The starting design is an 89-residue minibinder that sits against a bacterial N-acetyltransferase domain-containing protein, using its third helix, fourth helix and C-terminal loop. All structures and outcomes here are computed predictions, and none has been measured in a laboratory.

Target sequence: MIRRMEERDITPLAKLFLQGRRQTFHWVDPSLFHLDDFIEQTRGEEIWVAERGGTVCGFIAVWQPEHFVHHLYVASDWHGQGIGRALLEHGLADSPCKASLKVATRNTAAVAFYHRLGWQHGNETGYCEITGPWCKLCRE

Starting design: SREEAERLFEEARALAAGLLPGARERAEKLIEEARNIVFNEPDDRKLKRVVGALNQLIGETEDPADKARLAAIQIIVGKLLKDDYRYPV

Backbone model:
Amino acid sequence: MIRRMEERDITPLAKLFLQGRRQTFHWVDPSLFHLDDFIEQTRGEEIWVAERGGTVCGFIAVWQPEHFVHHLYVASDWHGQGIGRALLEHGLADSPCKASLKVATRNTAAVAFYHRLGWQHGNETGYCEITGPWCKLCRE
Amino acid sequence: SREEAERLFEEARALAAGLLPGARERAEKLIEEARNIVFNEPDDRKLKRVVGALNQLIGETEDPADKARLAAIQIIVGKLLKDDYRYPV
């Protein structure tokens, strides 16, 4: 089930985000990721939640003014079940064209995932002080 | 610049004027809230909450033309943010 975030989801999503980033960005000092980051790093973003049997399994956070996917995380126990694709489809349903995201180039699993879903490299690249070099992916 | 921000708010108000009455009143309040933040108490965190409130209004709106107008207003409010830190973090 995919639904809009509710206030009751904040605590489990904050934990999922913290654990997800520490697992994903394994080359980064894990102490640089904090529980409070979820609220700060999703401010103003539209959040959809994946829920199975009353358990929050993942989320997507979209900056809708630019159709920008800022965060997409699925709890590791729930990987490989199409939840990430379902979150993308739901989060971008109202803006099916010209969506974009930035992915750390060292996150090769995420790059492969987005490529399988038809996302293509854009021209923009850059550097994040915490997670390192990134590239922009786009979907038409 | 102050002149550019005024132009953007005039554009946002013009878009709001085309909305159906229920959505129009709410959008006008959000636009004036954003304007007050930009000119009196600048704070990107407060502006982001206005973007979030527009997300909710767009989600509650059924008319496709009104959804498009609200999305355009949201883009305008997003342009008024000072900060550009959308990184893979």

Helix 3 of the binder lies along the target loop containing Arg43 and Gly44. Helices 3 and 4 together cover a patch formed by target Trp63 and Pro65, and the binder's tail continues toward the target strands carrying His70 and Lys102. Each trial makes one substitution in the parent, meaning the best design so far, and is compared with it.

## Trial 1: Position 74

Serine in place of binder Gln74 sharply decreases predicted affinity. In the parent, this helix 4 glutamine rests against target Pro65, whereas the serine variant cannot be placed on the target with confidence. Serine may be too short to cover the proline ring, though there is no reliable structure to confirm this.

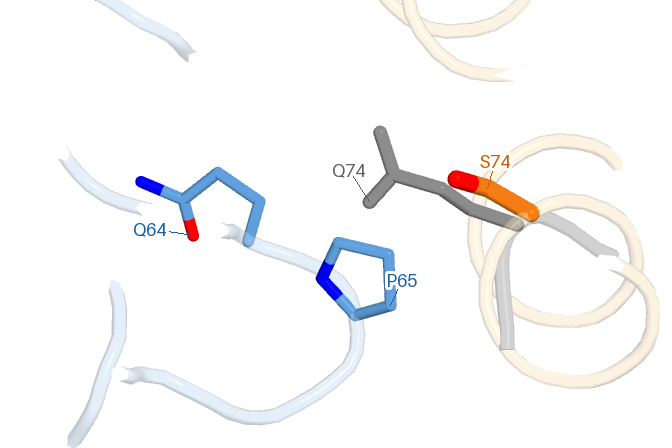
Serine (orange) in place of binder Gln74 (gray), with target Gln64 and Pro65 in blue. Each close-up shows one of several predicted models, with close polar atoms joined by dashes; the text counts only contacts that most of the models share.

## Trial 2: Position 49

With aspartate in place of binder Arg49, the design ranks better. The arginine on helix 3 holds a positive charge close to target Arg43, while aspartate lies against that residue and forms a salt bridge with it. Turning repulsion into attraction probably explains the gain, and this variant becomes the parent.

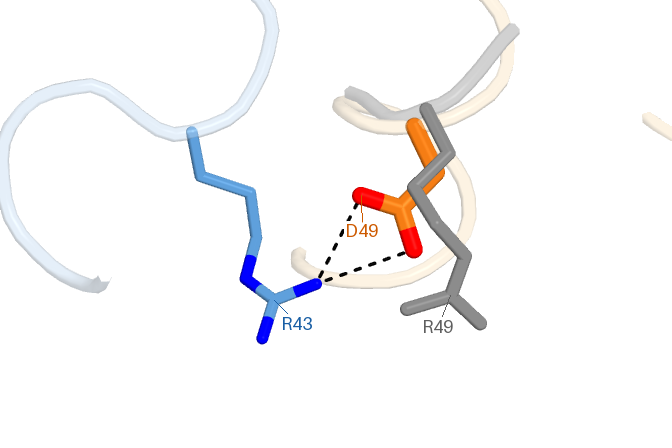
Aspartate in place of binder Arg49, with target Arg43.

## Trial 3: Position 52

Threonine in place of binder Gly52 is predicted to bind far worse. The glycine, on helix 3, only grazes target Gly44, and the variant has no dependable binding arrangement. A branched side chain probably does not fit where helix and loop approach so closely. A residue with little contact can still matter by leaving room.

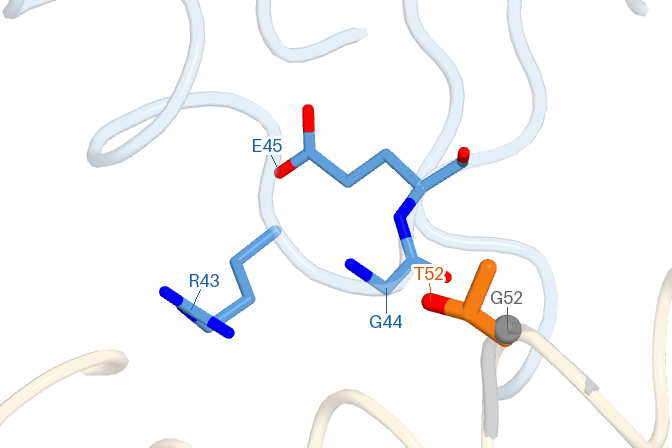
Threonine in place of binder Gly52, overlaid on the parent's pose, with target Arg43, Gly44 and Glu45.

## Trial 4: Position 51

Isoleucine in place of binder Val51 ranks far worse. Either residue packs from helix 3 against target Trp63 and Pro65, and binder Val89 even gains contact with target Val103. The contacts do not explain the drop, although the space may be too snug for an extra carbon.

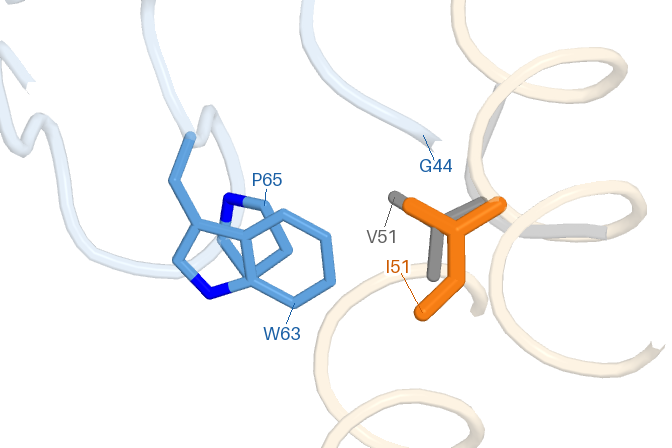
Isoleucine in place of binder Val51, with target Gly44, Trp63 and Pro65.

## Trial 5: Position 45

Tryptophan in place of binder Arg45 leaves predicted affinity about the same, so the parent stays. The helix 3 arginine forms a salt bridge with target Glu40 but also lies against the like-charged target Arg43. Tryptophan touches both without a charge, while binder Asp49 loses its packing against target Arg43. The lost attraction and the relieved repulsion may roughly cancel.

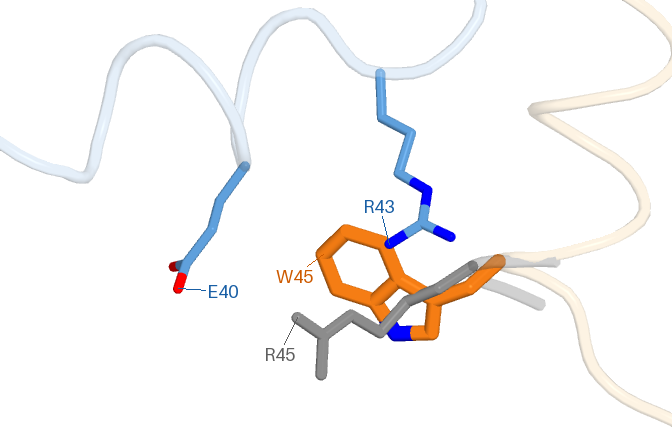
Tryptophan in place of binder Arg45, with target Glu40 and Arg43.

## Trial 6: Position 55

Aspartate in place of binder Asn55 is expected to reduce affinity greatly. From helix 3, the asparagine hydrogen-bonds to the backbone of target Gly44; with aspartate, the binder's placement becomes uncertain. Aspartate has a similar shape but lacks the amide's hydrogen-bond donor, and its charge may be unwelcome near target Glu45 and Glu46.

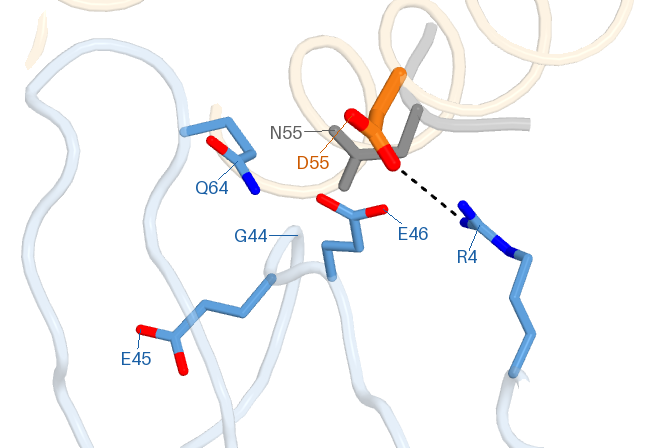
Aspartate in place of binder Asn55, with target Arg4, Gly44, Glu45, Glu46 and Gln64.

## Trial 7: Position 49

With glutamine in place of binder Asp49, predicted affinity decreases. Glutamine still leans on target Arg43 but, being neutral, forms no salt bridge. This suggests that the negative charge itself contributes, beyond simply removing the original repulsion. Aspartate stays.

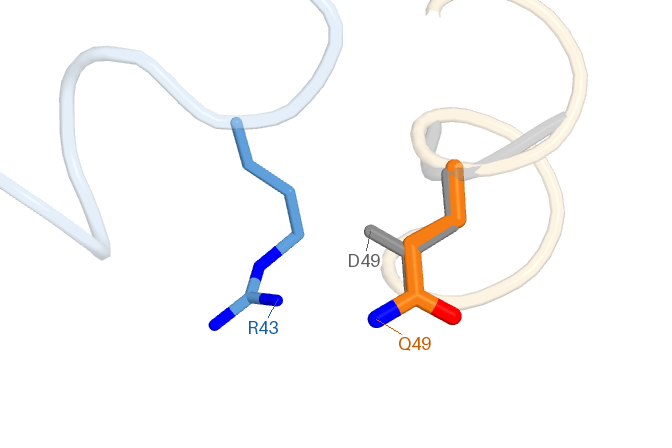
Glutamine in place of binder Asp49, with target Arg43.

## Trial 8: Position 89

Glutamine in place of binder Val89 increases predicted affinity and is carried forward. In the parent, the terminal valine only brushes target residues such as Phe25 and Gln41. Glutamine nestles against target His70, His71 and Tyr114, hydrogen-bonding to Tyr114 and the backbone of target Val69. Its own backbone pairs with that of target Lys102 and Ala104.

An amide can both donate and accept hydrogen bonds, which plausibly lets it anchor the tail. Elsewhere, binder Tyr87 gains contact with target Gln41 and Ile130. Target Arg43 gains a hydrogen bond with the backbone of binder Arg45 but loses its packing with binder Asp49.

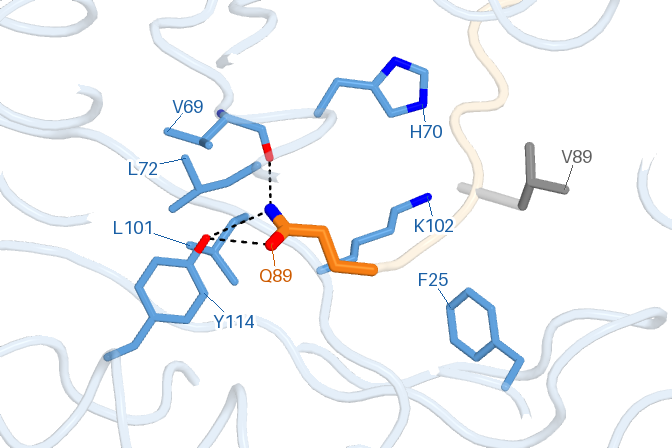
Glutamine in place of binder Val89, with the old binder overlaid on the new pose and target residues including Val69, His70, Lys102 and Tyr114.

## Trial 9: Position 74

Isoleucine in place of binder Gln74 is predicted to bind much worse. It still meets target Pro65, though the backbone of binder Arg45 loses its hydrogen bond to target Arg43. Touching the proline is apparently not enough, and a side chain branched close to the backbone may disturb how the helices sit.

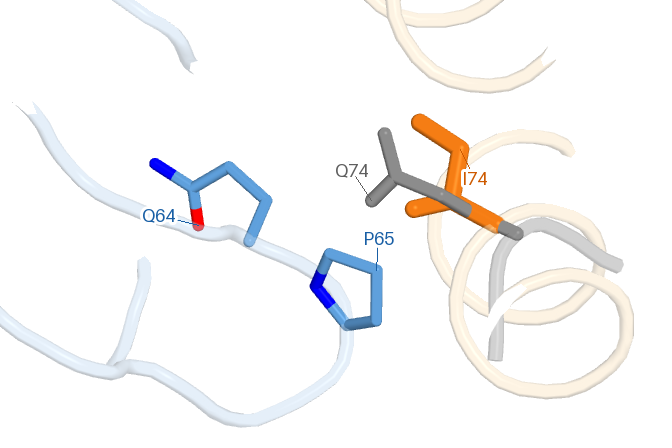
Isoleucine in place of binder Gln74, with target Gln64 and Pro65.

## Trial 10: Position 84

Glutamate in place of binder Asp84 ranks about level with the parent and is not kept. Both residues put a negative charge in the binder's loop near target Glu66, so lengthening the side chain presumably leaves any repulsion as it is.

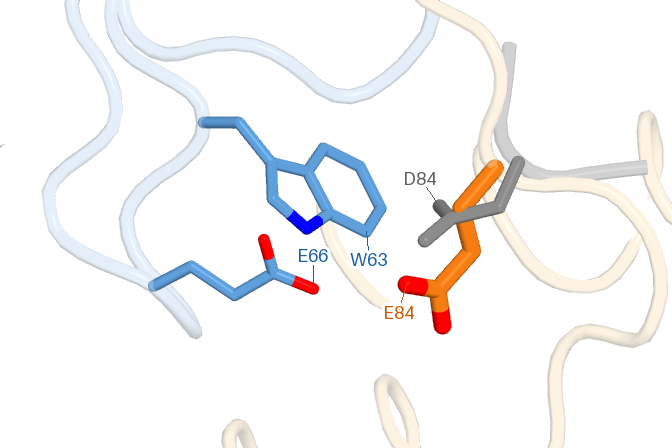
Glutamate in place of binder Asp84, with target Trp63 and Glu66.

## Trial 11: Position 71

Arginine in place of binder Ala71 is expected to enhance affinity, and the variant becomes the parent. The alanine on helix 4 has no consistent contact with the target. Arginine reaches out to form salt bridges with target Glu46 and Asp94 and lies along target Gln64. A long, positive side chain appears to suit this acidic patch.

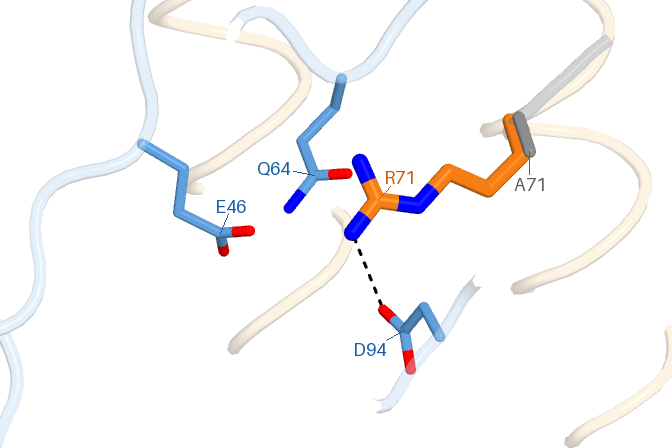
Arginine in place of binder Ala71, with target Glu46, Gln64 and Asp94.

## Trial 12: Position 74

With asparagine in place of binder Gln74, the design ranks worse. The shorter amide scarcely reaches target Pro65, and target Gln64 now packs with binder Asn55 instead of binder Arg71. Taken with serine and isoleucine, this suggests that the site prefers glutamine's combination of reach, unbranched stem and polar tip.

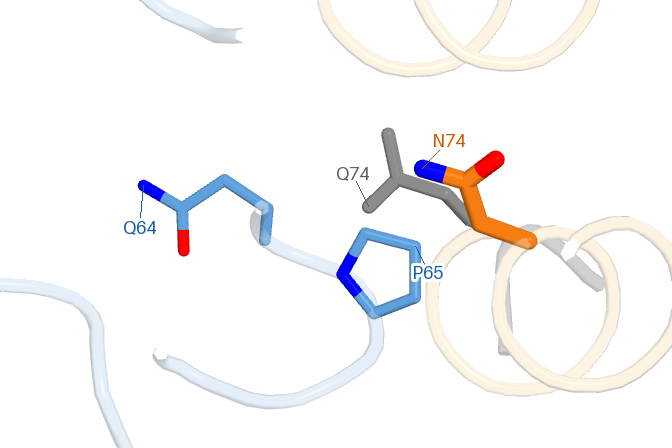
Asparagine in place of binder Gln74, with target Gln64 and Pro65.

## Trial 13: Position 71

Lysine in place of binder Arg71 makes little difference to predicted affinity, and arginine stays. Lysine gives up the salt bridges and the contact with target Gln64, keeping only a light touch on target Asp94. The advantage over alanine may therefore come from positive charge near the acidic patch more than from any exact pairing.

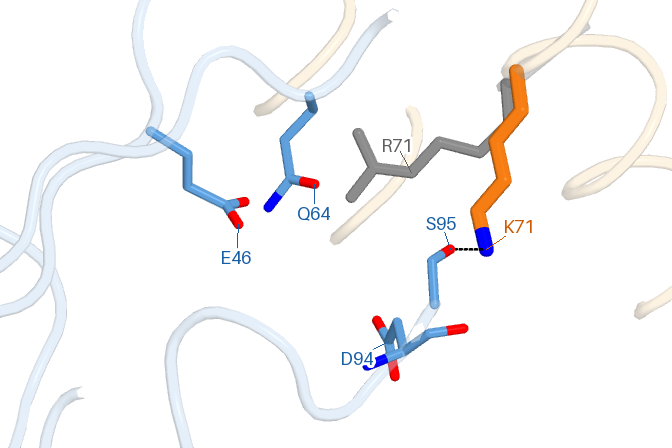
Lysine in place of binder Arg71, with target Glu46, Gln64, Asp94 and Ser95.

## Trial 14: Position 45

Alanine in place of binder Arg45 is predicted to bind about as well as the parent, which is retained. The salt bridge to target Glu40 and the repulsion from target Arg43 both disappear, while packing and the backbone hydrogen bond to Arg43 remain. As with tryptophan, the arginine side chain seems to offer little net benefit.

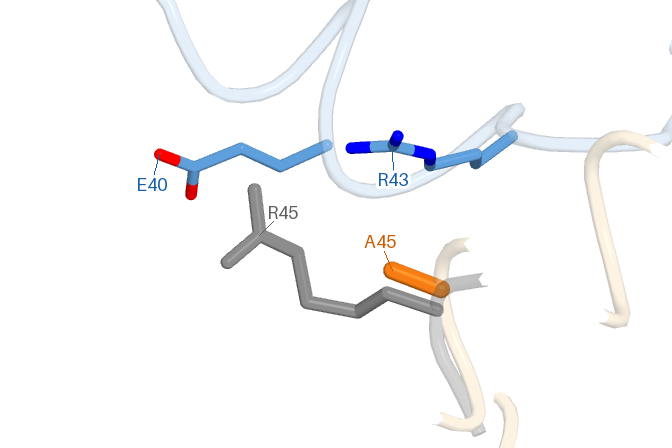
Alanine in place of binder Arg45, with target Glu40 and Arg43.

## Trial 15: Position 81

With lysine in place of binder Leu81, the ranking hardly moves, and leucine stays. Either residue at this loop position rests on target Trp63, with lysine's hydrocarbon stem probably standing in for leucine. Binder Arg86 loses its contact with target Trp63 and its backbone hydrogen bond to target Lys102, at no evident cost.

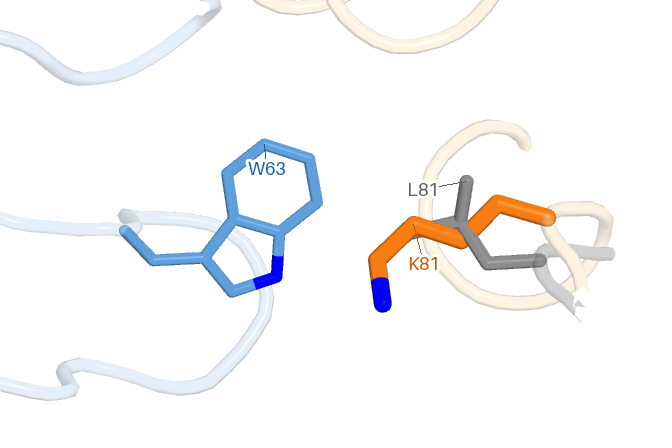
Lysine in place of binder Leu81, with target Trp63.

## Trial 16: Position 86

Methionine in place of binder Arg86 leaves predicted affinity essentially unchanged and is not adopted. It preserves the tail's packing against target Trp63, Phe68 and His70, along with the backbone hydrogen bond to target Lys102. The parent's salt bridge to target Glu66 is lost, suggesting that a long side chain serves here with or without a charge.

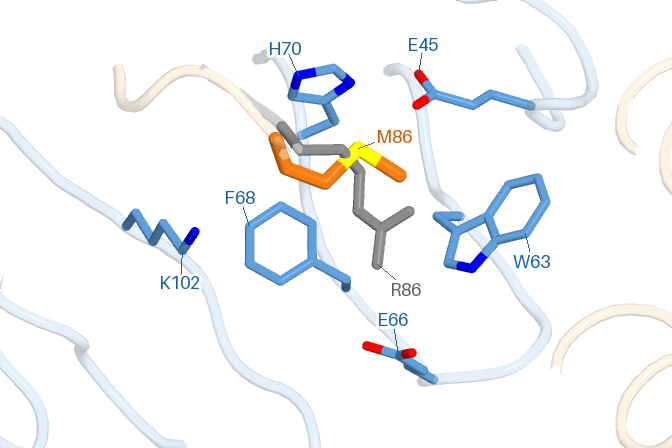
Methionine in place of binder Arg86, with target Glu45, Trp63, Glu66, Phe68, His70 and Lys102.

## Trial 17: Position 89

Lysine in place of binder Gln89 decreases predicted affinity. The terminal residue leaves glutamine's hydrogen-bond network, instead touching target Cys128 and bonding through its backbone to target Arg21. Binder Tyr87 and Pro88 also change some partners. Lysine has the length, but its charged tip cannot accept hydrogen bonds and probably cannot stand in for the amide.

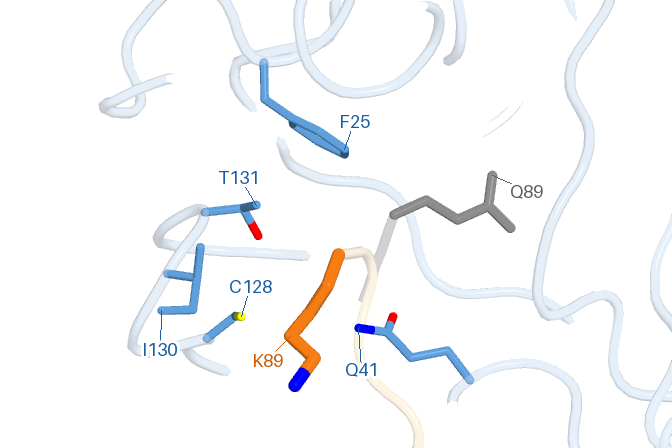
Lysine in place of binder Gln89, with the old binder overlaid on the new pose and target Phe25, Gln41, Cys128, Ile130 and Thr131.

## Trial 18: Position 89

Alanine in place of binder Gln89 is expected to reduce affinity. The hydrogen bonds give way to faint contact with target Phe17, Arg21, Phe25 and His71, and binder Tyr87 and Pro88 lose some packing. Even the backbone pairing goes, which implies that the glutamine side chain holds the tail in position to make it.

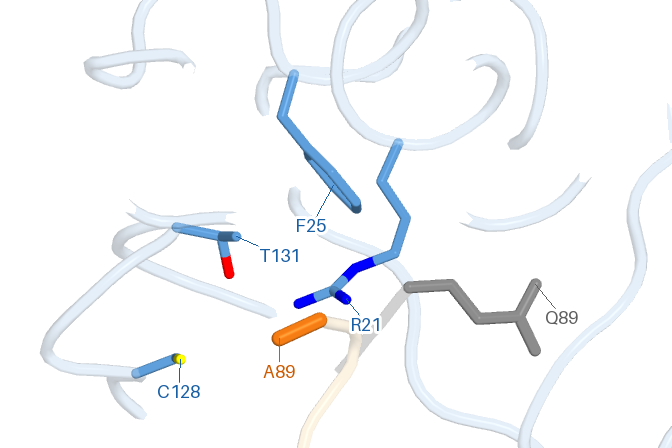
Alanine in place of binder Gln89, with the old binder overlaid on the new pose and target Arg21, Phe25, Cys128 and Thr131.

## Trial 19: Position 87

Glutamine in place of binder Tyr87 ranks about the same, so tyrosine stays. In the tail, tyrosine lies against target Gln41, Cys128 and Ile130, and its backbone hydrogen-bonds to target His70. Glutamine trades these contacts for hydrogen bonds to target Arg21 and Gln41, apparently an even exchange.

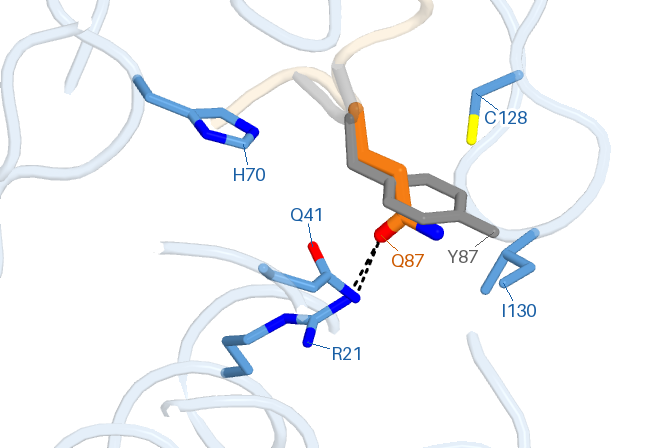
Glutamine in place of binder Tyr87, with target Arg21, Gln41, His70, Cys128 and Ile130.

## What the predictions favor

The best design of the series carries aspartate in place of Arg49, arginine in place of Ala71 and glutamine in place of Val89. It ranks far better than the start, and its interface is predicted with confidence.

Final design: SREEAERLFEEARALAAGLLPGARERAEKLIEEARNIVFNEPDDRKLKDVVGALNQLIGETEDPADKARLRAIQIIVGKLLKDDYRYPQ

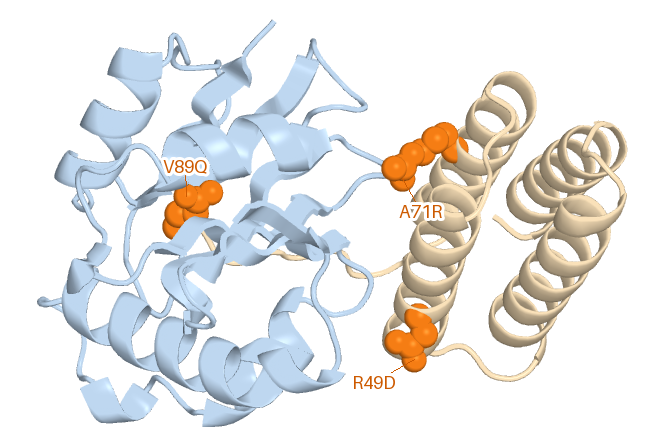
The final complex, with the target in pale blue, the binder in pale orange and the side chains of binder Asp49, Arg71 and Gln89 as orange spheres.

The predictions favor a binder that complements the target's local charges, with an acid at binder position 49 facing target Arg43, and arginine or lysine at binder position 71 near target Glu46 and Asp94. At the C-terminus they favor Gln89, whose amide reaches target Val69 and Tyr114, over valine, lysine or alanine.

The most demanding part of the modelled interface surrounds target Gly44, Trp63 and Pro65. Here the binder does best with Val51 for compact packing, Gly52 for close approach, Asn55 for a hydrogen bond to the target backbone, and Gln74 against the proline. Binder positions 45, 81, 84, 86 and 87 tolerate the alternatives tried, although those at 81 and 86 retain a side chain able to pack against target Trp63. The changes to avoid in the binder are extra bulk at 51 or 52, a negative charge at 55, a positive charge at 49, and a shorter or branched replacement at 74.